Biochemist: The target is a Fusobacteriaceae protein, phosphoenolpyruvate-dependent sugar phosphotransferase system EIIA 2.

Target sequence: MIRKILKEDNIHLNIESKNKEDIINILANSLEKTGDLVNKNIFIEDIFKRESQGITGLESGLAIPHGKSMGVKNTSLAVARLKHPIEWETLDGDPVDLIVLFAVTLEDKNDTHIKILSKVAGNLAEDENVKFLKEVQDKNEIIKILGKEW

Starting minibinder: MTKREAQALVARKYTFLRRARKVYLRFIGDISAGLSEELRQAIKQVINDLVDRMFAALDRERARVNA

Computed backbone of the complex, before any changes:
């Protein structure tokens, strides 16, 4: 179930951020506060290493930055919905205002978490789900949409 | 919206979906690193099945626009 990897405290609605570095730091700080990181700085370094290797921005203002890192204690998600879009390398060239950050442990045996993350990514591929994620005001609705079975 | 405008929109959706598949498959590869090849292929198939359903929905939308 998605609630194993997405806590309400890691969902941030209607927040402000200056740029990609700022929002990644905000979300990493969030995951640190919920106890999901062993080393925030190592995790952030691994996120930016992945960012340098190719696009994580899709369309409709969505980005899915991610990292499999020794800095991650528990495989988890953090979500930010921004008041104003920020620059991000995207498939459609538009800035992003919805960021779903995926923090993944180096644990090779935990295929259940990888299956949950894959379902979350699949839900983010549906345009209607992304539309609803930008509209809802309740963090529980965010969790329901991201954890939707299909 | 005119018929031609709707047809152009559908065509752009196909292009974006093809490109988005690559991004999602890269994502799966990144998060599943170190798992067995059998499990990695099964997880990739989940994404490919989803994308196939999205293409099928686009096919239906194109048919409606072209009717």
């Amino acid at each position: 179930m998605i609630r194993k990897i997405l806590k309400e405290d890691n969902i941030h609605l209607n927040i402000e951020s200056k740029n990609k570095e700022d929002i990644i730091n905000i979300l990493a700080n969030s995951l640190e506060k919920t106890g999901d990181l062993v080393n925030k700085n190592i995790f952030i370094e691994d996120i930016f290493k992945r960012e340098s290797q190719g696009i994580t921005g899709l369309e409709s203002g969505l980005a899915i930055p991610h990292g499999k890192s020794m800095g991650v204690k528990n495989t988890s998600l953090a979500v930010a919905r921004l008041k104003h879009p920020i620059e991000w390398e995207t498939l459609d060239g538009d800035p992003v205002d919805l960021i779903v950050l995926f923090a993944v442990t180096l644990e090779d045996k935990n295929d259940t978490h990888i299956k949950i993350l894959s379902k979350v990514a699949g839900n983010l591929a549906e345009d209607e789900n992304v539309k609803f994620l930008k509209e809802v005001q309740d963090k529980n609705e965010i969790i329901k949409i991201l954890g939707k079975e299909w | 919206m005119t018929k031609r405008e709707a047809q152009a929109l559908v065509a752009r959706k196909y292009t974006f979906l093809r490109r988005a598949r690559k991004v999602y498959l890269r994502f799966i590869g990144d998060i599943s690193a170190g798992l067995s090849e059998e499990l990695r292929q099964a997880i990739k198939q989940v994404i490919n099945d989803l994308v196939d359903r999205m293409f099928a929905a686009l096919d239906r939308e194109r048919a409606r626009v072209n009717a």

Structural biologist: Every structure and binding effect here is computed rather than measured.

Biochemist: The binder's loop residue L35 rests against target D108 and I114. Could L35H weaken the interaction?

Structural biologist: Unlikely; it is predicted to strengthen it greatly, and becomes the baseline. Histidine keeps target I114, adds K109 and N110, and hydrogen-bonds to D111 and the D108 backbone. A polar side chain probably suits this charged patch better.

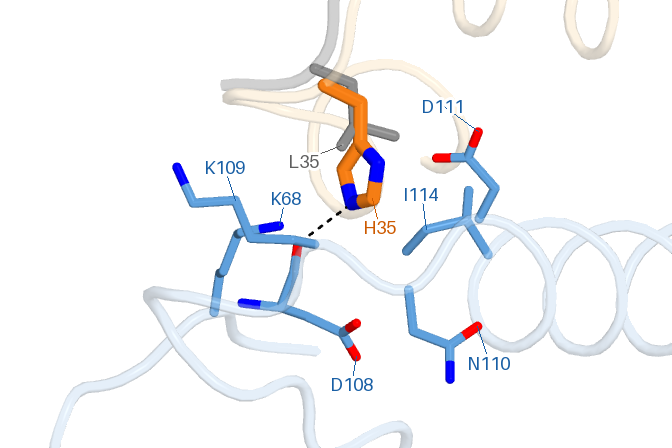
L35H (old side chain gray, new orange) beside target D108, K109, N110, D111 and I114 (blue). Throughout, dashed lines are the polar contacts of just the one model drawn; the discussion ignores those that don't recur across predictions.

Biochemist: In the binder's second helix, L50 touches target G122 and W150. How would L50V change engagement?

Structural biologist: It strengthens predicted engagement and joins the baseline. Valine keeps both contacts and adds target E126, while binder I43 and I47 reach target S118 and A121. The smaller side chain may let the helix settle closer.

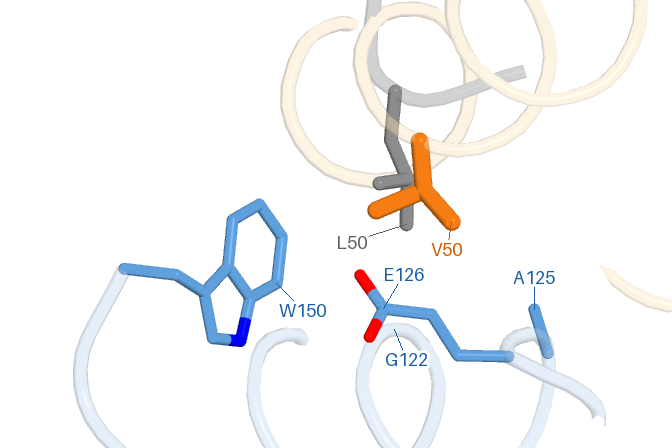
L50V with target G122, A125, E126 and W150.

Biochemist: Binder F27 contacts target I64, H66, F102 and A121, while binder H35 hydrogen-bonds to target D108 and D111. What's the binding outcome of F27L with H35K?

Structural biologist: No meaningful shift is predicted, so the baseline stands. Leucine loses only target A121. Lysine gives up packing but keeps the bond to target D108 and forms a salt bridge with D111, which may compensate.

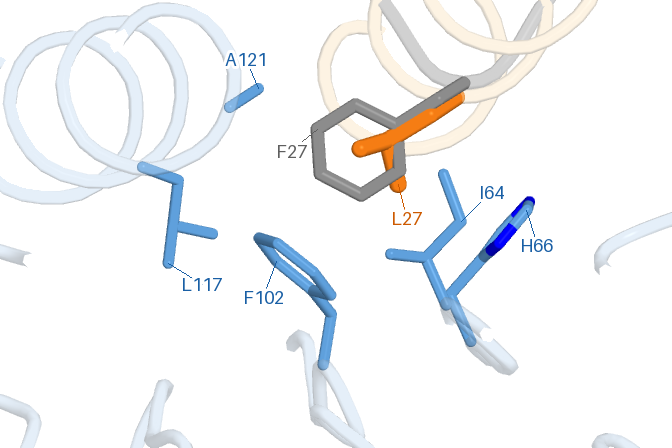
F27L with target I64, H66, F102 and A121.

Biochemist: Binder I31 nestles against target V104, I114 and L117, and its backbone hydrogen-bonds to K68. Could I31V weaken the interaction?

Structural biologist: Unlikely; it is expected to stay similar, so I31 remains. Valine loses only target I114, and binder F27 picks up target L117, perhaps offsetting that.

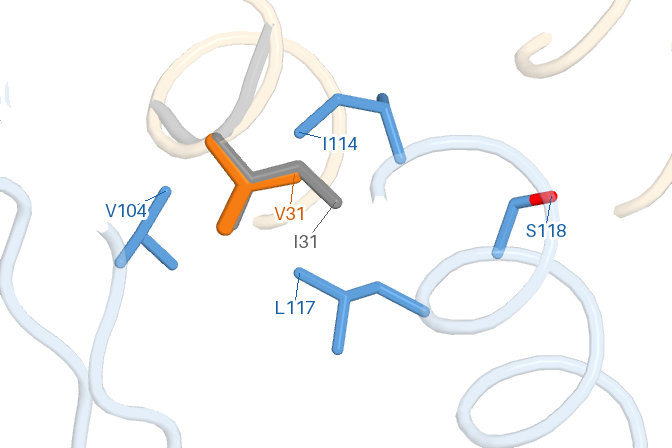
I31V with target V104, I114 and L117.

Biochemist: Binder R53 forms a salt bridge with target E126. How would R53L change engagement?

Structural biologist: It weakens predicted engagement and is dropped. Leucine finds no lasting contact, suggesting that the charge pair matters.

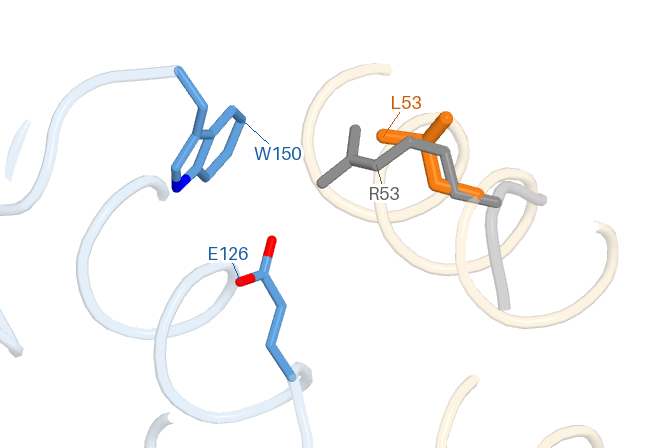
R53L with target E126 and W150.

Biochemist: Binder I47 touches target A121. What's the outcome of I47W together with R53I, which again replaces the partner of target E126?

Structural biologist: A large reduction in predicted binding. Tryptophan spans target A121, G122 and A125, but the salt bridge disappears, and binder Y24, L39 and I43 each lose contact area. The missing charge probably hurts, and the bulky ring may also displace its neighbours. Neither replacement stays.

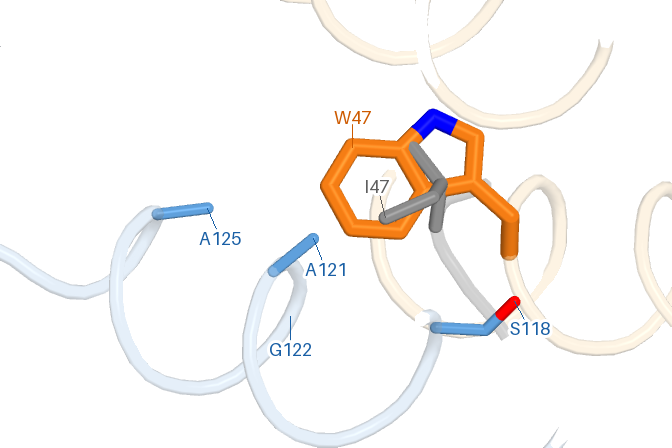
I47W with target S118, A121, G122 and A125.

Biochemist: Binder R19 touches target L91 and hydrogen-bonds to its backbone; binder L39 lies against target D111, I114 and K115. Could R19K with L39F weaken the interaction?

Structural biologist: Unlikely; modelled binding stays similar, and the baseline holds. Lysine still touches target L91 without the hydrogen bond, and phenylalanine keeps leucine's partners. The preserved packing may be enough.

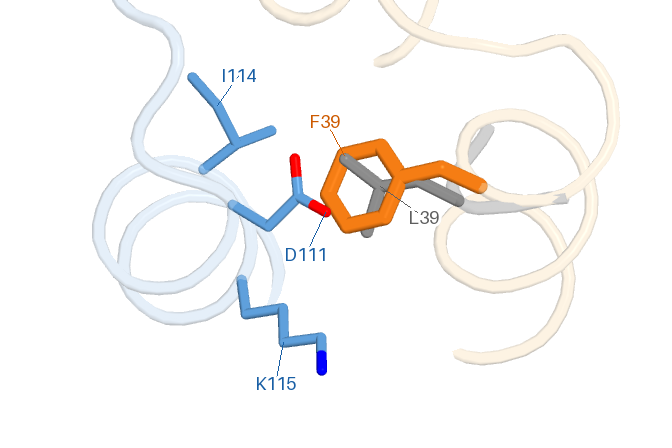
L39F with target D111, I114 and K115.

Biochemist: Binder Y24 sits among target L58, I64, A121, L124 and A125, hydrogen-bonding to the L124 backbone. Binder F27 shares I64 and A121 with it. How would Y24F with F27D change engagement?

Structural biologist: It sharply weakens predicted engagement and is discarded. No reliable bound arrangement emerges, so new contacts are unknown. Burying a charge in a hydrophobic patch is a plausible cause, but losing tyrosine's hydroxyl could also contribute.

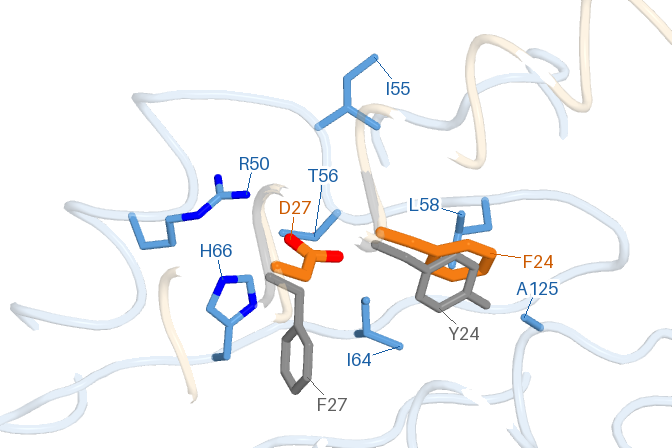
Y24F and F27D laid onto the earlier design's pose, with target L58, I64, H66 and A125.

Biochemist: Binder I43 leans on target K115 and S118. What's the binding outcome of I43Y?

Structural biologist: No meaningful computed shift, so I43 stays. Tyrosine touches target I114 and K115, which binder L39 loses, and binder H35 loses its bond to target D111. New contacts from binder A33 and V46 may balance that.

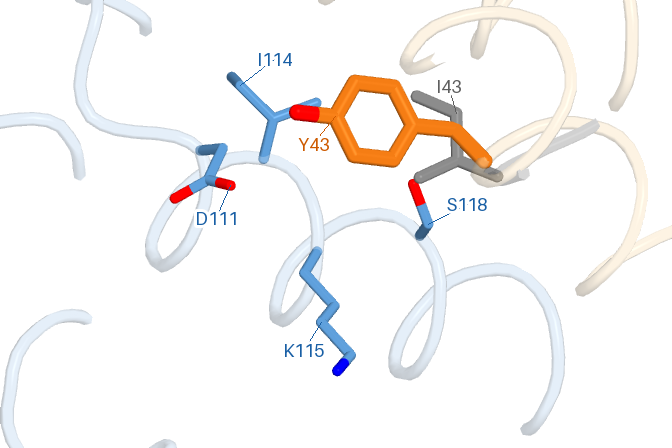
I43Y with target D111, I114, K115 and S118.

Biochemist: Binder S32 only grazes target K68 and I114, while binder H35 engages target D108, K109, D111 and I114. Could S32Q with H35R weaken the interaction?

Structural biologist: Yes, the predicted loss is large, and neither is kept. Glutamine just brushes target K68. Arginine contacts target D108, I114 and the T105 backbone but approaches K68, which loses its bond to binder I31. Since lysine seems tolerated here, the trouble may be where arginine puts its charge, though S32Q could share the blame.

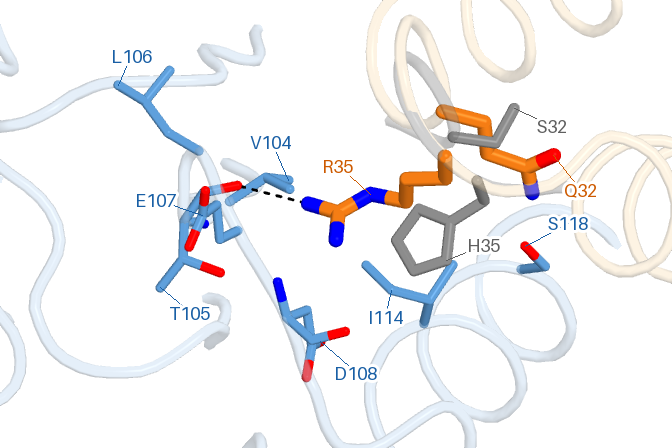
H35R and S32Q with target T105, D108 and I114.

Biochemist: Binder R26 lies against target R50, despite their like charges, and hydrogen-bonds to Q53. Binder I28 touches target S118. How would R26Y with I28F change engagement?

Structural biologist: It greatly weakens modelled engagement, so the baseline holds. The variant cannot be placed reliably on the target. The rings may crowd the first helix's binding face, but their effects cannot be separated.

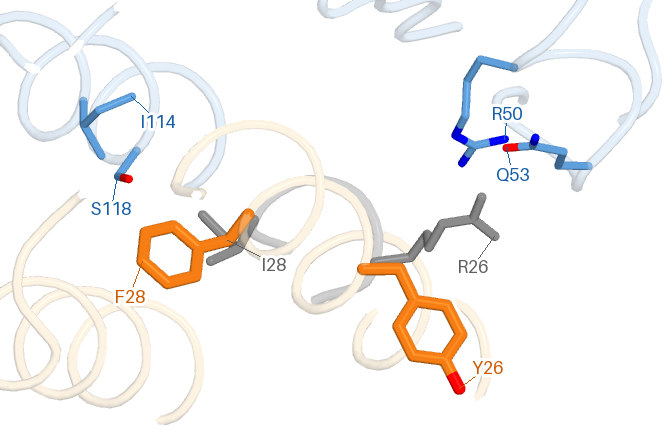
R26Y and I28F with target R50, Q53, I114 and S118.

Biochemist: Binder L39 contacts target D111, I114 and K115. What's the binding outcome of L39I?

Structural biologist: No real shift is predicted, and leucine remains. Isoleucine retains only target D111, so the exact packing here seems to matter little.

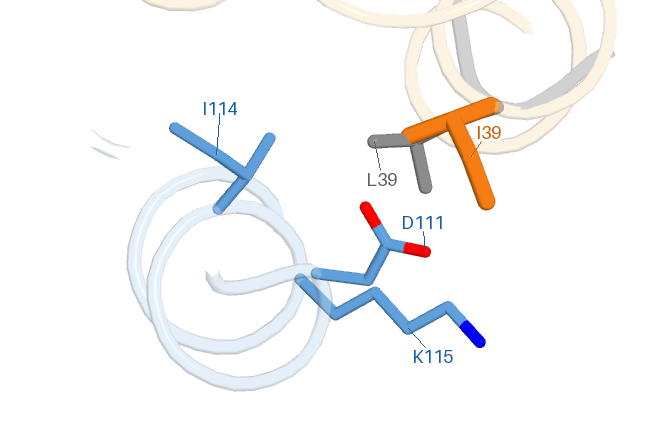
L39I with target D111, I114 and K115.

Biochemist: Binder F27 fits against target I64, H66, F102 and A121. Could F27L alone weaken the interaction?

Structural biologist: Unlikely; predicted binding stays similar, leaving the baseline unchanged. Both this position and binder Y24 lose target A121, but leucine holds the other partners. Hydrophobicity appears to matter more than an aromatic ring.

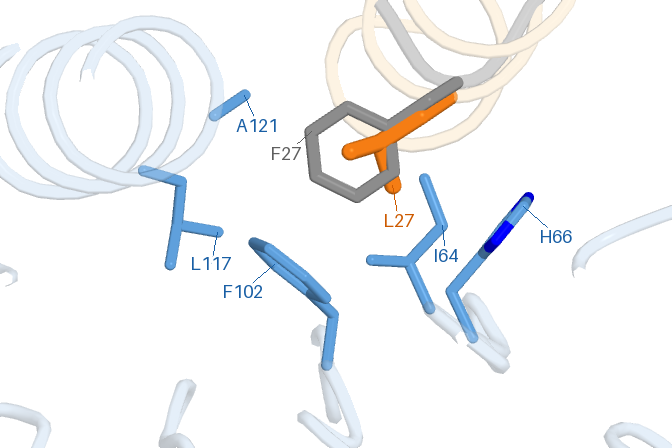
F27L with target I64, H66, F102 and A121.

Biochemist: Binder I28 meets target S118, and binder I31 meets target V104, I114 and L117. How would I28S with I31L change engagement?

Structural biologist: It weakens predicted engagement severely, and both are dropped. Serine makes no stable contact, leucine trades target I114 for H66, and binder Y24 and I47 lose some packing. Lost bulk at 28, altered shape at 31, or both may unsettle the fit.

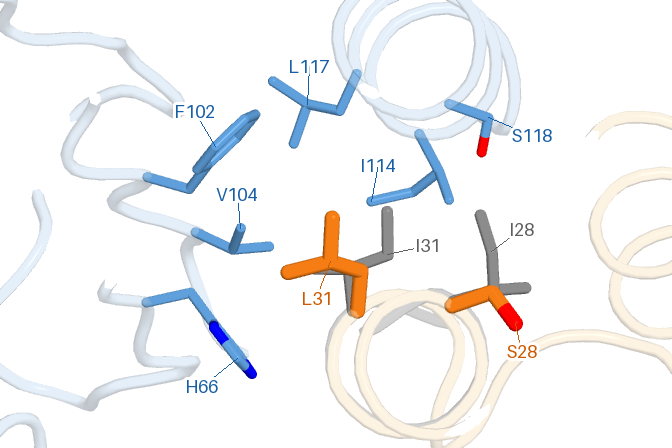
I31L and I28S with target H66, V104, I114, L117 and S118.

Biochemist: In the binder's loop, the A33 backbone hydrogen-bonds to target K68. What's the binding outcome of A33D?

Structural biologist: No meaningful shift is expected, so alanine stays. Aspartate keeps that bond without adding a salt bridge, which suggests the backbone does the work.

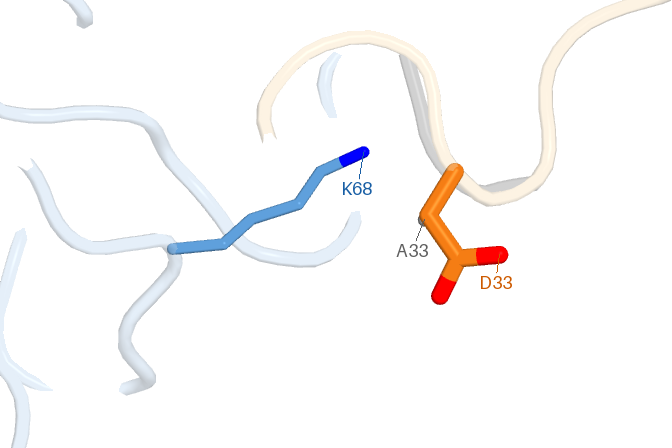
A33D with target K68.

Biochemist: In the binder's first helix, V23 touches target L58 and L91. Could V23Y weaken the interaction?

Structural biologist: Yes, it is predicted to weaken it greatly, so valine remains. Tyrosine contacts target I55, T56, L58 and I64 but loses L91. The ring is probably too large for valine's niche, despite reaching new neighbours.

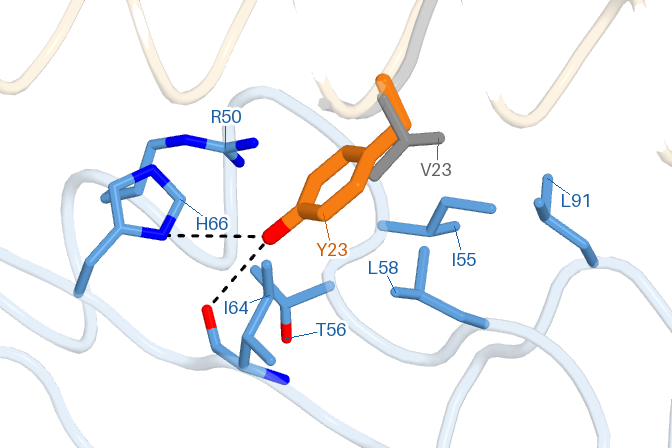
V23Y with target I55, T56, L58, I64 and L91.

Biochemist: Binder F16 rests on target E59, and binder M54 on target A125 and D127. How would F16I with M54R change engagement?

Structural biologist: It strengthens predicted engagement, and both enter the baseline. Isoleucine touches target E59 and D92. Arginine forms salt bridges with target E59 and D127 and hydrogen-bonds to the A125 backbone, while binder R12 gains a bond to the backbone of target D92. Matching this acidic patch plausibly helps, though neither replacement can be credited alone.

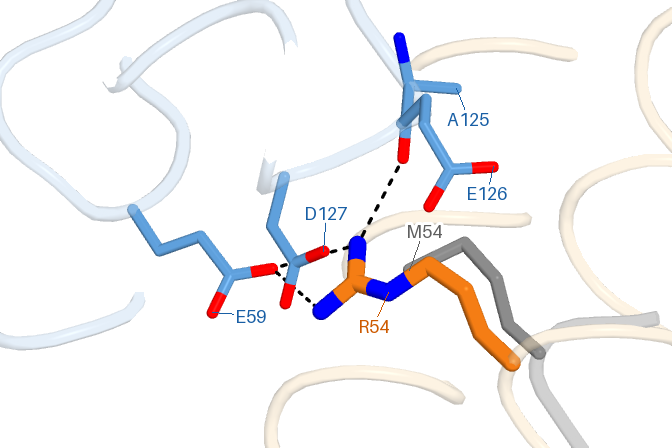
M54R with target E59, A125, E126 and D127.

Biochemist: Which variant is best overall?

Structural biologist: The one carrying F16I, L35H, L50V and M54R, which is predicted to bind far better than the start.

Its sequence: MTKREAQALVARKYTILRRARKVYLRFIGDISAGHSEELRQAIKQVINDVVDRRFAALDRERARVNA

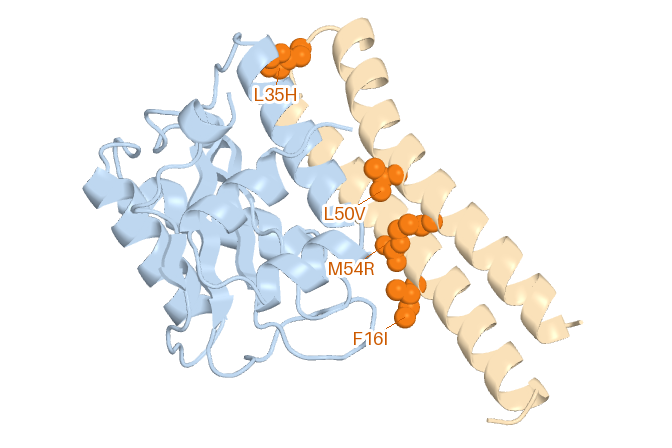
The final complex, with the target pale blue, the binder pale orange and side chains that differ from the start as orange spheres.

Biochemist: What does this target want from a binder?

Structural biologist: The predictions favor a closely fitted hydrophobic centre. Binder V23, Y24, F27 and I31 cover target L58, I64, F102, V104 and L117, with Y24 also bonding to the target backbone. Position 23 appears to need a compact side chain, 27 accepts phenylalanine or leucine, and 31 isoleucine or valine. At binder 50, valine beats leucine.

Around that centre, they favor polar partners: histidine at binder 35 for target D108 and D111, arginine at 53 for target E126, and arginine at 54, alongside isoleucine at 16, for target E59 and D127. Binder D30 pairs with target R50 and H66, though no variant tests it. Binder positions 33, 39 and 43 tolerate the replacements tried without gaining from them.

The predictions argue against tyrosine at binder 23 and against removing the charge at 53. Less certainly, because these replacements come in pairs, they disfavor aspartate at 27, arginine at 35, large rings at 26, 28 and 47, and serine at 28 combined with leucine at 31.